# Side-chain swaps in a nanobody against single-stranded DNA-binding protein

The target was single-stranded DNA-binding protein from Actinomycetes.

Target sequence: MAQGEVNVTIVGNLVADPELRFTPNGVAVTSFRVASTSKKYDSRSNQWVDGDAVFLQCNIWHQAAENVAESLTKGMRVIVTGRLRQRSYETREGEKCTVMELEADEVGPSLRYASASVMRNERNSGGNGVGSQPSTGGFGGQVSQPQSGGQSQGSDGWNNPAPLGDDNPPW

Starting nanobody, numbered sequentially along the chain: QLQLVESGGGLVQAGGSLRLSCTASGSTTGSGWFRQGPGKEREFVAYIRTRSGSTYYADSVKGRFTISRDNAKNTLYLQMNSLKSEDTAVYYCAAPTPADEDNFVWGKGTRVTVSS

Computed backbone of the complex, before any changes:
Amino acid sequence: MAQGEVNVTIVGNLVADPELRFTPNGVAVTSFRVASTSKKYDSRSNQWVDGDAVFLQCNIWHQAAENVAESLTKGMRVIVTGRLRQRSYETREGEKCTVMELEADEVGPSLRYASASVMRNERNSGGNGVGSQPSTGGFGGQVSQPQSGGQSQGSDGWNNPAPLGDDNPPW
Amino acid sequence: QLQLVESGGGLVQAGGSLRLSCTASGSTTGSGWFRQGPGKEREFVAYIRTRSGSTYYADSVKGRFTISRDNAKNTLYLQMNSLKSEDTAVYYCAAPTPADEDNFVWGKGTRVTVSS
């Protein structure tokens, strides 16, 4: 955790389908909004009722953005972790506005009330011809092994740095 | 290894139609189209996920353009209908590489000119 970062975990429901967009350079970003509603006891009705909701705008980048947009839909309960950011801007009337956004590191469906089937993304079928990547950003083309659960650390140093220090989505 | 070759660009009158193709040398998890008009920044047009077939469109082209894919031929299509002069651009095919899923590989582009 870098100094000054506010790490947040929110669990709640998607208020709309995630929206996938691309920067001019082809970087994927998916935006979605999570509603987390507390419960409170209403002594007059002797029942638990919905309390206040927290709404949080979330962004996730790169391959995960495409996966989220394909996998999650409005109403699904999700777990999101990331770093909280505050942005301020002025409207054309000169009014200052402040918005809170979550730059997501991880997003997943909550399995508290549901089950899921998970499909792995397809991997490069290039085999062991490591130097044989003719037109891509170079490395052994072998990938796709089940040992990918052995984590990319077996392939360490070939990952690009996480881009999450980047600017906000282009909108 | 991944190479993308676009075709199908040309000159067309406003209101007309054009179909672009992009052939990929290998499989991808998704592929799509971007365009760059004269003096403008490159912008997203459409994207399709290979397995699910889910499609995504820029607002400026929704209802007029249709992206599709023939998985057997590794070929991506963009059907462009009701073309407008603002659709004039170089159209690029793009796809993530297996080696660098965070970045796209780009084709060389095919020019589309819409005359009024």
């Amino acid at each position: 955790m870098a100094q000054g970062e506010v790490n947040v975990t929110i669990v709640g429901n998607l208020v709309a389908d995630p929206e996938l967009r691309f920067t001019p350079n082809g970087v994927a970003v998916t935006s979605f909004r999570v509603a987390s509603t507390s419960k409170k006891y209403d002594s007059r009705s002797n029942q638990w009722v919905d309390g206040d909701a927290v709404f949080l705008q979330c962004n996730i980048w790169h391959q995960a953005a495409e996966n989220v947009a394909e996998s999650l839909t409005k109403g699904m309960r999700v777990i999101v972790t990331g770093r909280l950011r505050q942005r301020s801007y002025e409207t054309r009337e000169g009014e200052k506005c402040t918005v809170m956004e979550l730059e997501a590191d991880e997003v997943g469906p909550s399995l508290r009330y549901a089950s899921a089937s998970v499909m792995r993304n397809e991997r490069n079928s290039g085999g062991n011809g490591v130097g044989s990547q003719p037109s891509t950003g170079g490395f052994g083309g072998q990938v796709s092994q089940p040992q990918s659960g052995g984590q990319s650390q077996g392939s360490d140093g070939w990952n690009n740095p996480a881009p999450l220090g980047d600017d906000n989505p282009p909108w | 290894q991944l190479q993308l070759v676009e075709s199908g660009g040309g000159l067309v009158q406003a209101g007309g139609s054009l179909r672009l193709s992009c052939t990929a040398s290998g499989s991808t998890t998704g592929s799509g189209w971007f365009r760059q008009g004269p003096g403008k920044e490159r912008e997203f047009v459409a994207y399709i996920r290979t397995r699910s077939g889910s499609t995504y469109y820029a607002d400026s082209v929704k209802g007029r353009f249709t992206i599709s894919r023939d998985n057997a031929k590794n070929t991506l299509y963009l059907q462009m209908n009701s073309l407008k002069s603002e659709d004039t651009a170089v159209y690029y095919c793009a796809a993530p590489t297996p080696a660098d899923e965070d970045n796209f590989v780009w084709g060389k582009g095919t020019r589309v000119t819409v005359s009024s």

The structures and binding effects described here, however plausible, were computed rather than measured.

## CDR2, CDR3 and the target helix

The first variant, G53E/A99E, placed glutamates at positions in CDR2 and CDR3 that had no lasting contact with the target. Predicted binding was unchanged, and the starting design remained the baseline. The binder shifted, but neither glutamate found a partner.

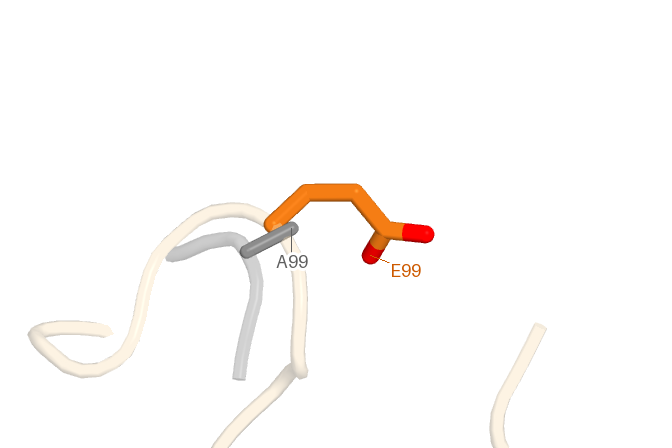
A99E, overlaid in the new pose with the old side chain gray and the new one orange; target residues, blue in close-ups, are too distant to appear. Each close-up shows one of several predicted models, with close polar atoms joined by dashes; only those that persist from model to model count as bonds in the text.

Next, the unengaged A99 was changed alone, as A99E. This swap was predicted to be harmless but was not retained. The pose moved, and the glutamate only grazed target N124.

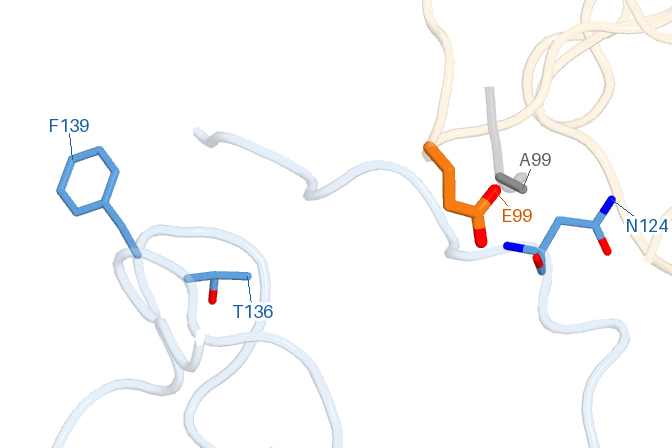
A99E with target N124, T136 and F139.

Y47H/D100L altered Y47, at the start of CDR2, which lay against target F22 and E66 and hydrogen-bonded to the latter. D100 had no regular partner. The variant underperformed severely in silico. It could not be placed reliably on the target, so no contacts were available to explain the loss.

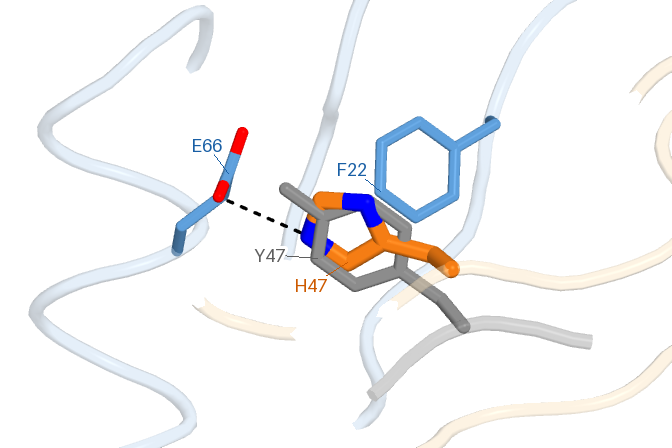
Y47H with target F22 and E66.

S54K/A99E paired the earlier glutamate swap with one at S54, which had only brushed E70 on the target helix. Predicted binding improved, and this variant became the baseline. In a shifted pose, K54 rested against target E70 and hydrogen-bonded to the backbone of target A69. Because A99E alone had been neutral, the gain probably came from the lysine, which could reach farther than serine.

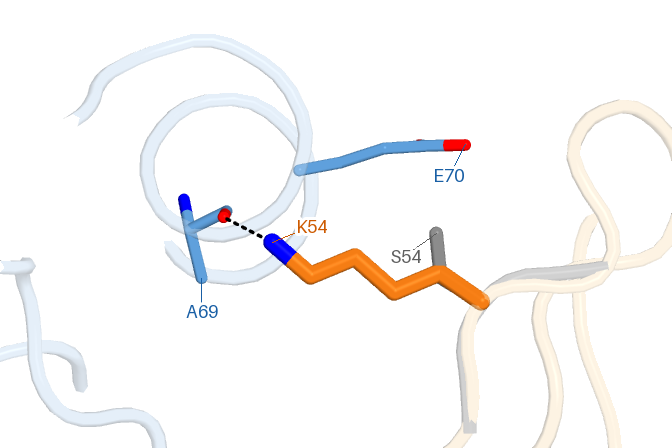
S54K, overlaid in the new pose, with target A69 and E70.

Y47V/E101P replaced both the tyrosine spanning target F22 and E66 and a CDR3 glutamate lying against target Q63. Predicted binding was greatly reduced, and no dependable binding geometry emerged. Either the missing ring or a loop constrained by proline could have been responsible.

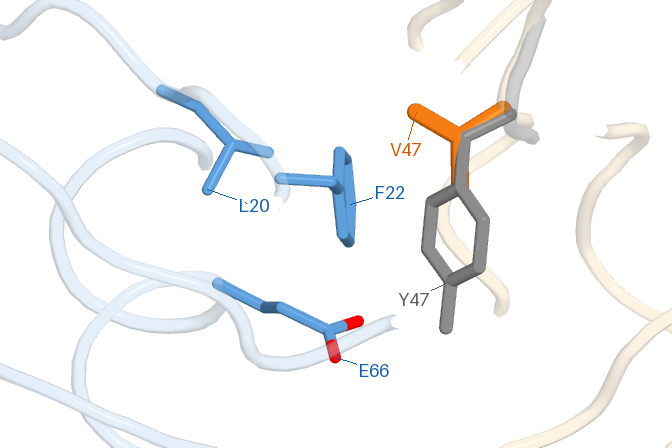
Y47V, overlaid on the earlier pose, with target L20, F22 and E66.

## The flanks of CDR3

F104W enlarged a CDR3 ring that sat against F22 and G26 in the target's strands. The swap was expected to reduce affinity. Tryptophan kept both contacts and bonded to the backbone of target G26, while binder D102 gained a hydrogen bond to target H62. However, the pose shifted and binder W106 lost touch with target G26, suggesting that the extra bulk fitted poorly.

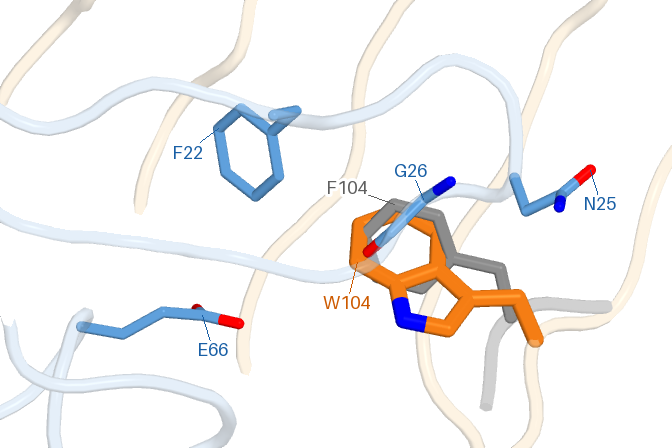
F104W, overlaid in the new pose, with target F22, N25, G26 and E66.

D102H/F104H changed the same ring together with D102, which had leaned on target H62. Predicted binding was unchanged, and the baseline stood. H102 hydrogen-bonded to target H62, while H104 bonded to the backbone of target G26 but left F22. The repositioned binder also gained contacts with target Q63 and N121, so gains and losses may have cancelled.

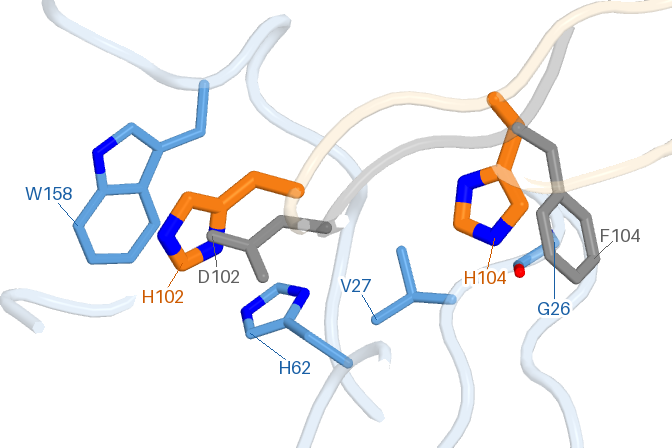
D102H/F104H, overlaid in the new pose, with target G26, V27, H62 and W158.

P96K replaced a proline early in CDR3 that had scarcely reached target Q63. This variant outperformed the baseline in silico by a wide margin and took its place. K96 formed a salt bridge with target E66 and, as the binder resettled, Y47 gained contact with target L20. Pairing a positive charge with the acidic helix probably outweighed the contacts lost by binder R49 and D102, although freeing the backbone from proline may also have helped.

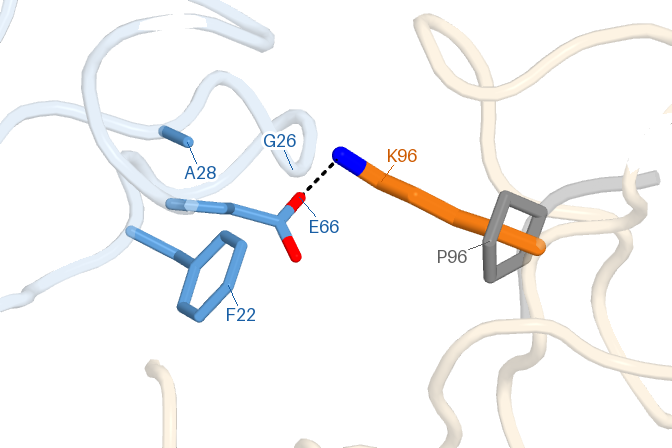
P96K, overlaid in the new pose, with target F22, G26, A28 and E66.

## The three CDRs, the helix and the target loop

T55P introduced proline at a CDR2 position that did not engage the target. It was predicted to be harmless and was not adopted here. The proline likewise found no partner.

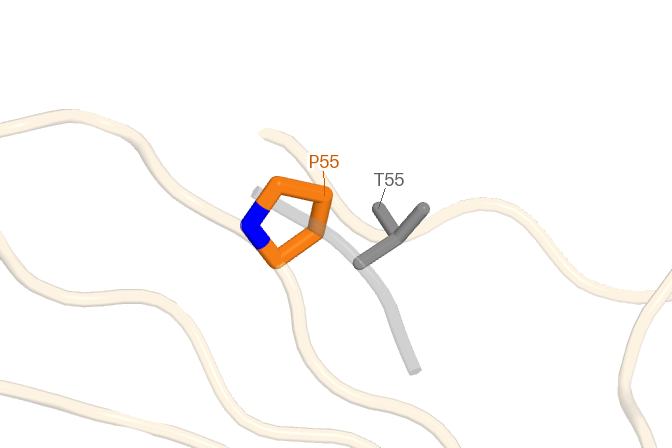
T55P, with no target residue close enough to draw.

T28I/K96Y changed an unengaged CDR1 threonine and the lysine paired with target E66. Together the swaps were predicted to be harmful. I28 stayed free, Y96 touched and hydrogen-bonded to target E66, and binder R49 and S52 lost their packing against target E70. A neutral hydrogen bond was probably a poor substitute for the salt bridge, though the swaps were not separated.

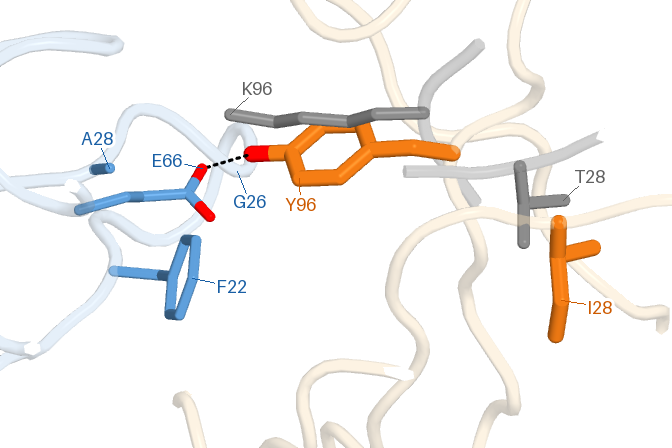
T28I/K96Y with target F22, G26, A28 and E66.

In T29Y/Y47N/K54H, the original T29 had no stable contact, Y47 met target L20, F22 and E66, and K54 bonded to the backbone of target A69. Predicted binding was sharply reduced. In the altered pose, H54 preserved the backbone bond and Y29 skimmed target E122, but N47 retained only target F22. The missing tyrosine was a likely cause, without being isolated.

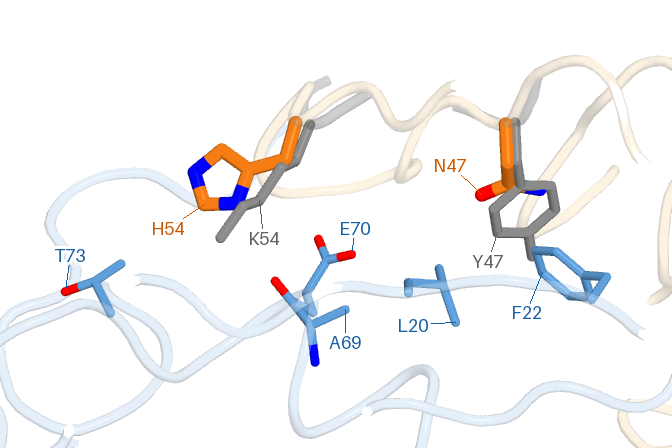
Y47N/K54H, overlaid in the new pose, with target L20, F22, A69, E70 and T73.

S27H/T55P/E101L altered two residues without steady partners, along with E101, which touched and hydrogen-bonded to target Q63. The combination was expected to enhance affinity and became the baseline. H27 hydrogen-bonded to target E122, L101 lay against target Q63 and R123, and P55 remained free. Binder R51, Y56 and P98 gained contacts with target R120, E70 and R123, respectively. Since T55P alone had been neutral, the benefit plausibly came from H27, L101 or both engaging the target loop around R123.

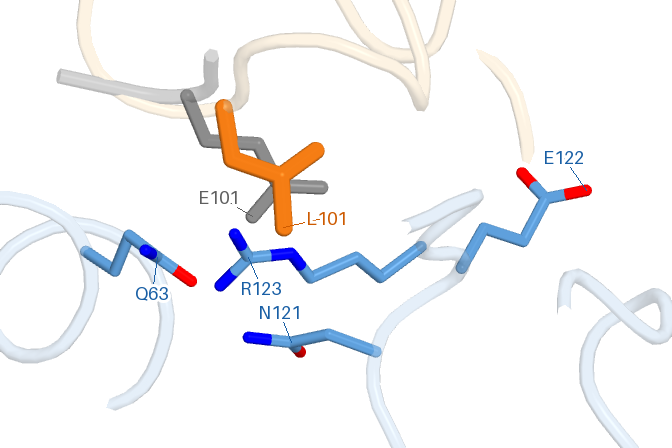
E101L with target Q63, N121, E122 and R123.

T28V/G53E/K96P changed two unengaged positions and returned K96, the partner of target E66, to proline. The variant underperformed heavily in silico. V28 barely reached target N124, E53 stayed free, and P96 made a backbone hydrogen bond to target N124. The salt bridge was gone, as was the contact between binder Y47 and target L20, and new CDR1 contacts with the target loop apparently could not compensate.

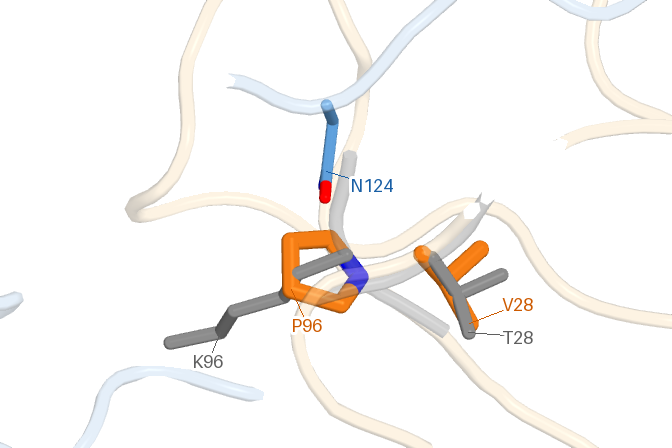
T28V/K96P, overlaid in the new pose, with target N124.

## Around target F22 and E66

F104Y added a hydroxyl to the ring adjoining target F22 and G26. It was predicted to be very harmful. Y104 bonded to the backbone of target G26 but lost F22, and the displaced binder gave up contacts with target L20 and R21. Taken with the tryptophan and histidine variants, this suggested a site intolerant of anything larger than phenylalanine.

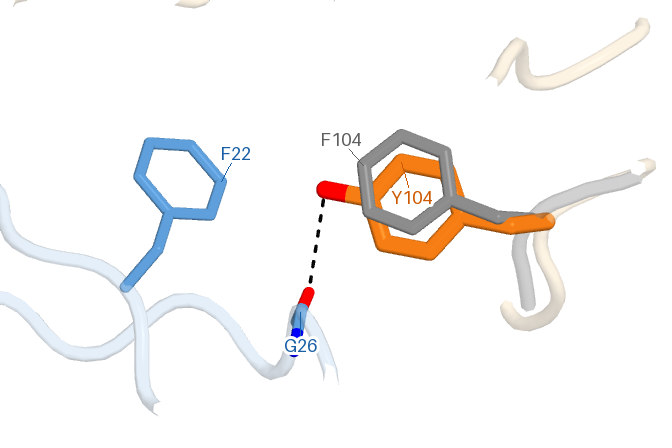
F104Y, overlaid in the new pose, with target F22 and G26.

Y47N/D102E replaced the tyrosine contacting target L20, F22 and E66, and an aspartate now resting against target Q63. Predicted binding was reduced. E102 hydrogen-bonded to target H62, but N47 kept only target F22, and binder R51, K54 and Y56 each lost a hydrogen bond. The smaller residue at 47 may have unsettled CDR2.

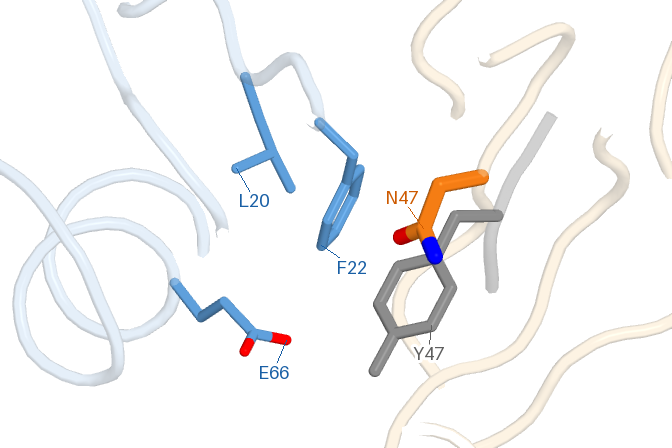
Y47N with target L20, F22 and E66.

Y47L changed that same tyrosine alone. The swap was expected to reduce affinity greatly. Leucine still touched target F22 but reached neither L20 nor E66. Hydrophobicity alone thus seemed insufficient, and the position probably needed the ring's reach, its hydroxyl or both.

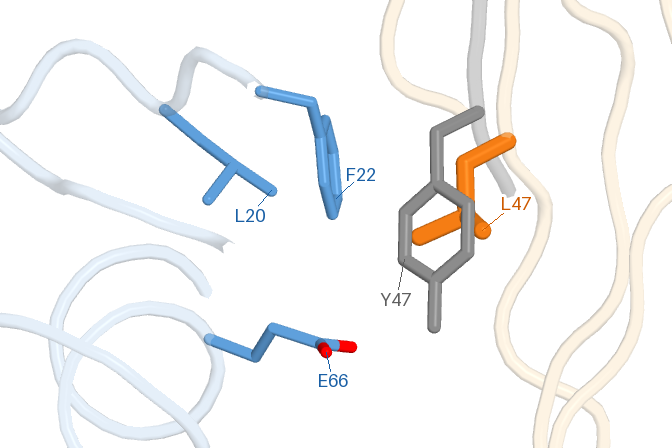
Y47L with target L20, F22 and E66.

R49N removed a CDR2 arginine that formed a salt bridge with target E66 and lay against target E70. Predicted binding was unchanged, and the baseline was kept. N49 maintained the contact with target E70. The arginine's charge may have been dispensable because binder K96 already paired with target E66.

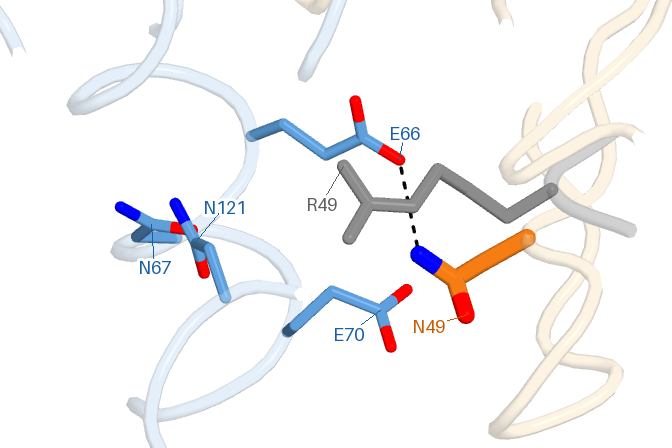
R49N with target E66, N67, E70 and N121.

## The interface as a whole

The best design carried S27H/S54K/T55P/P96K/A99E/E101L. It far outperformed the starting nanobody in silico, and its interface was predicted with confidence.

Final sequence: QLQLVESGGGLVQAGGSLRLSCTASGHTTGSGWFRQGPGKEREFVAYIRTRSGKPYYADSVKGRFTISRDNAKNTLYLQMNSLKSEDTAVYYCAAKTPEDLDNFVWGKGTRVTVSS

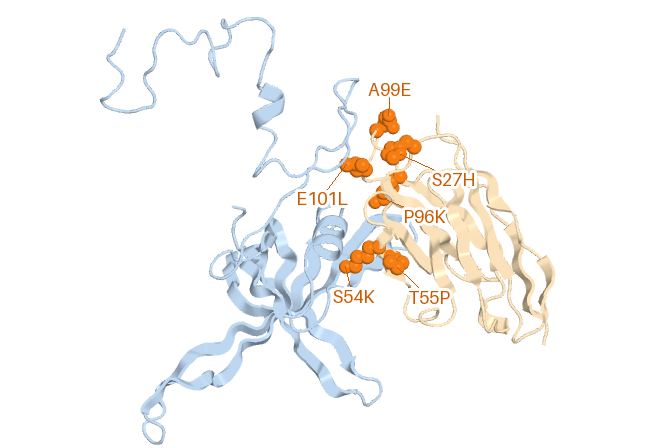
The final complex, with the target pale blue, the binder pale orange and side chains that differ from the start as orange spheres.

The predictions favored a binder that covered target F22 with aromatic rings and met the acidic helix with long, basic side chains. On the binder, this meant tyrosine at 47, spanning target L20, F22 and E66, and phenylalanine at 104, against target F22 and G26. It also meant lysine at 96, paired with target E66, and lysine at 54, reaching target A69 and E70. Histidine at 27 and leucine at 101, tested only in combination, extended the interface along target E122 and R123.

Binder positions 49, 55 and 99 tolerated the swaps tried. The predictions disfavored every variant that removed Y47 or K96 or enlarged F104, and new hydrogen bonds did not make up for those changes.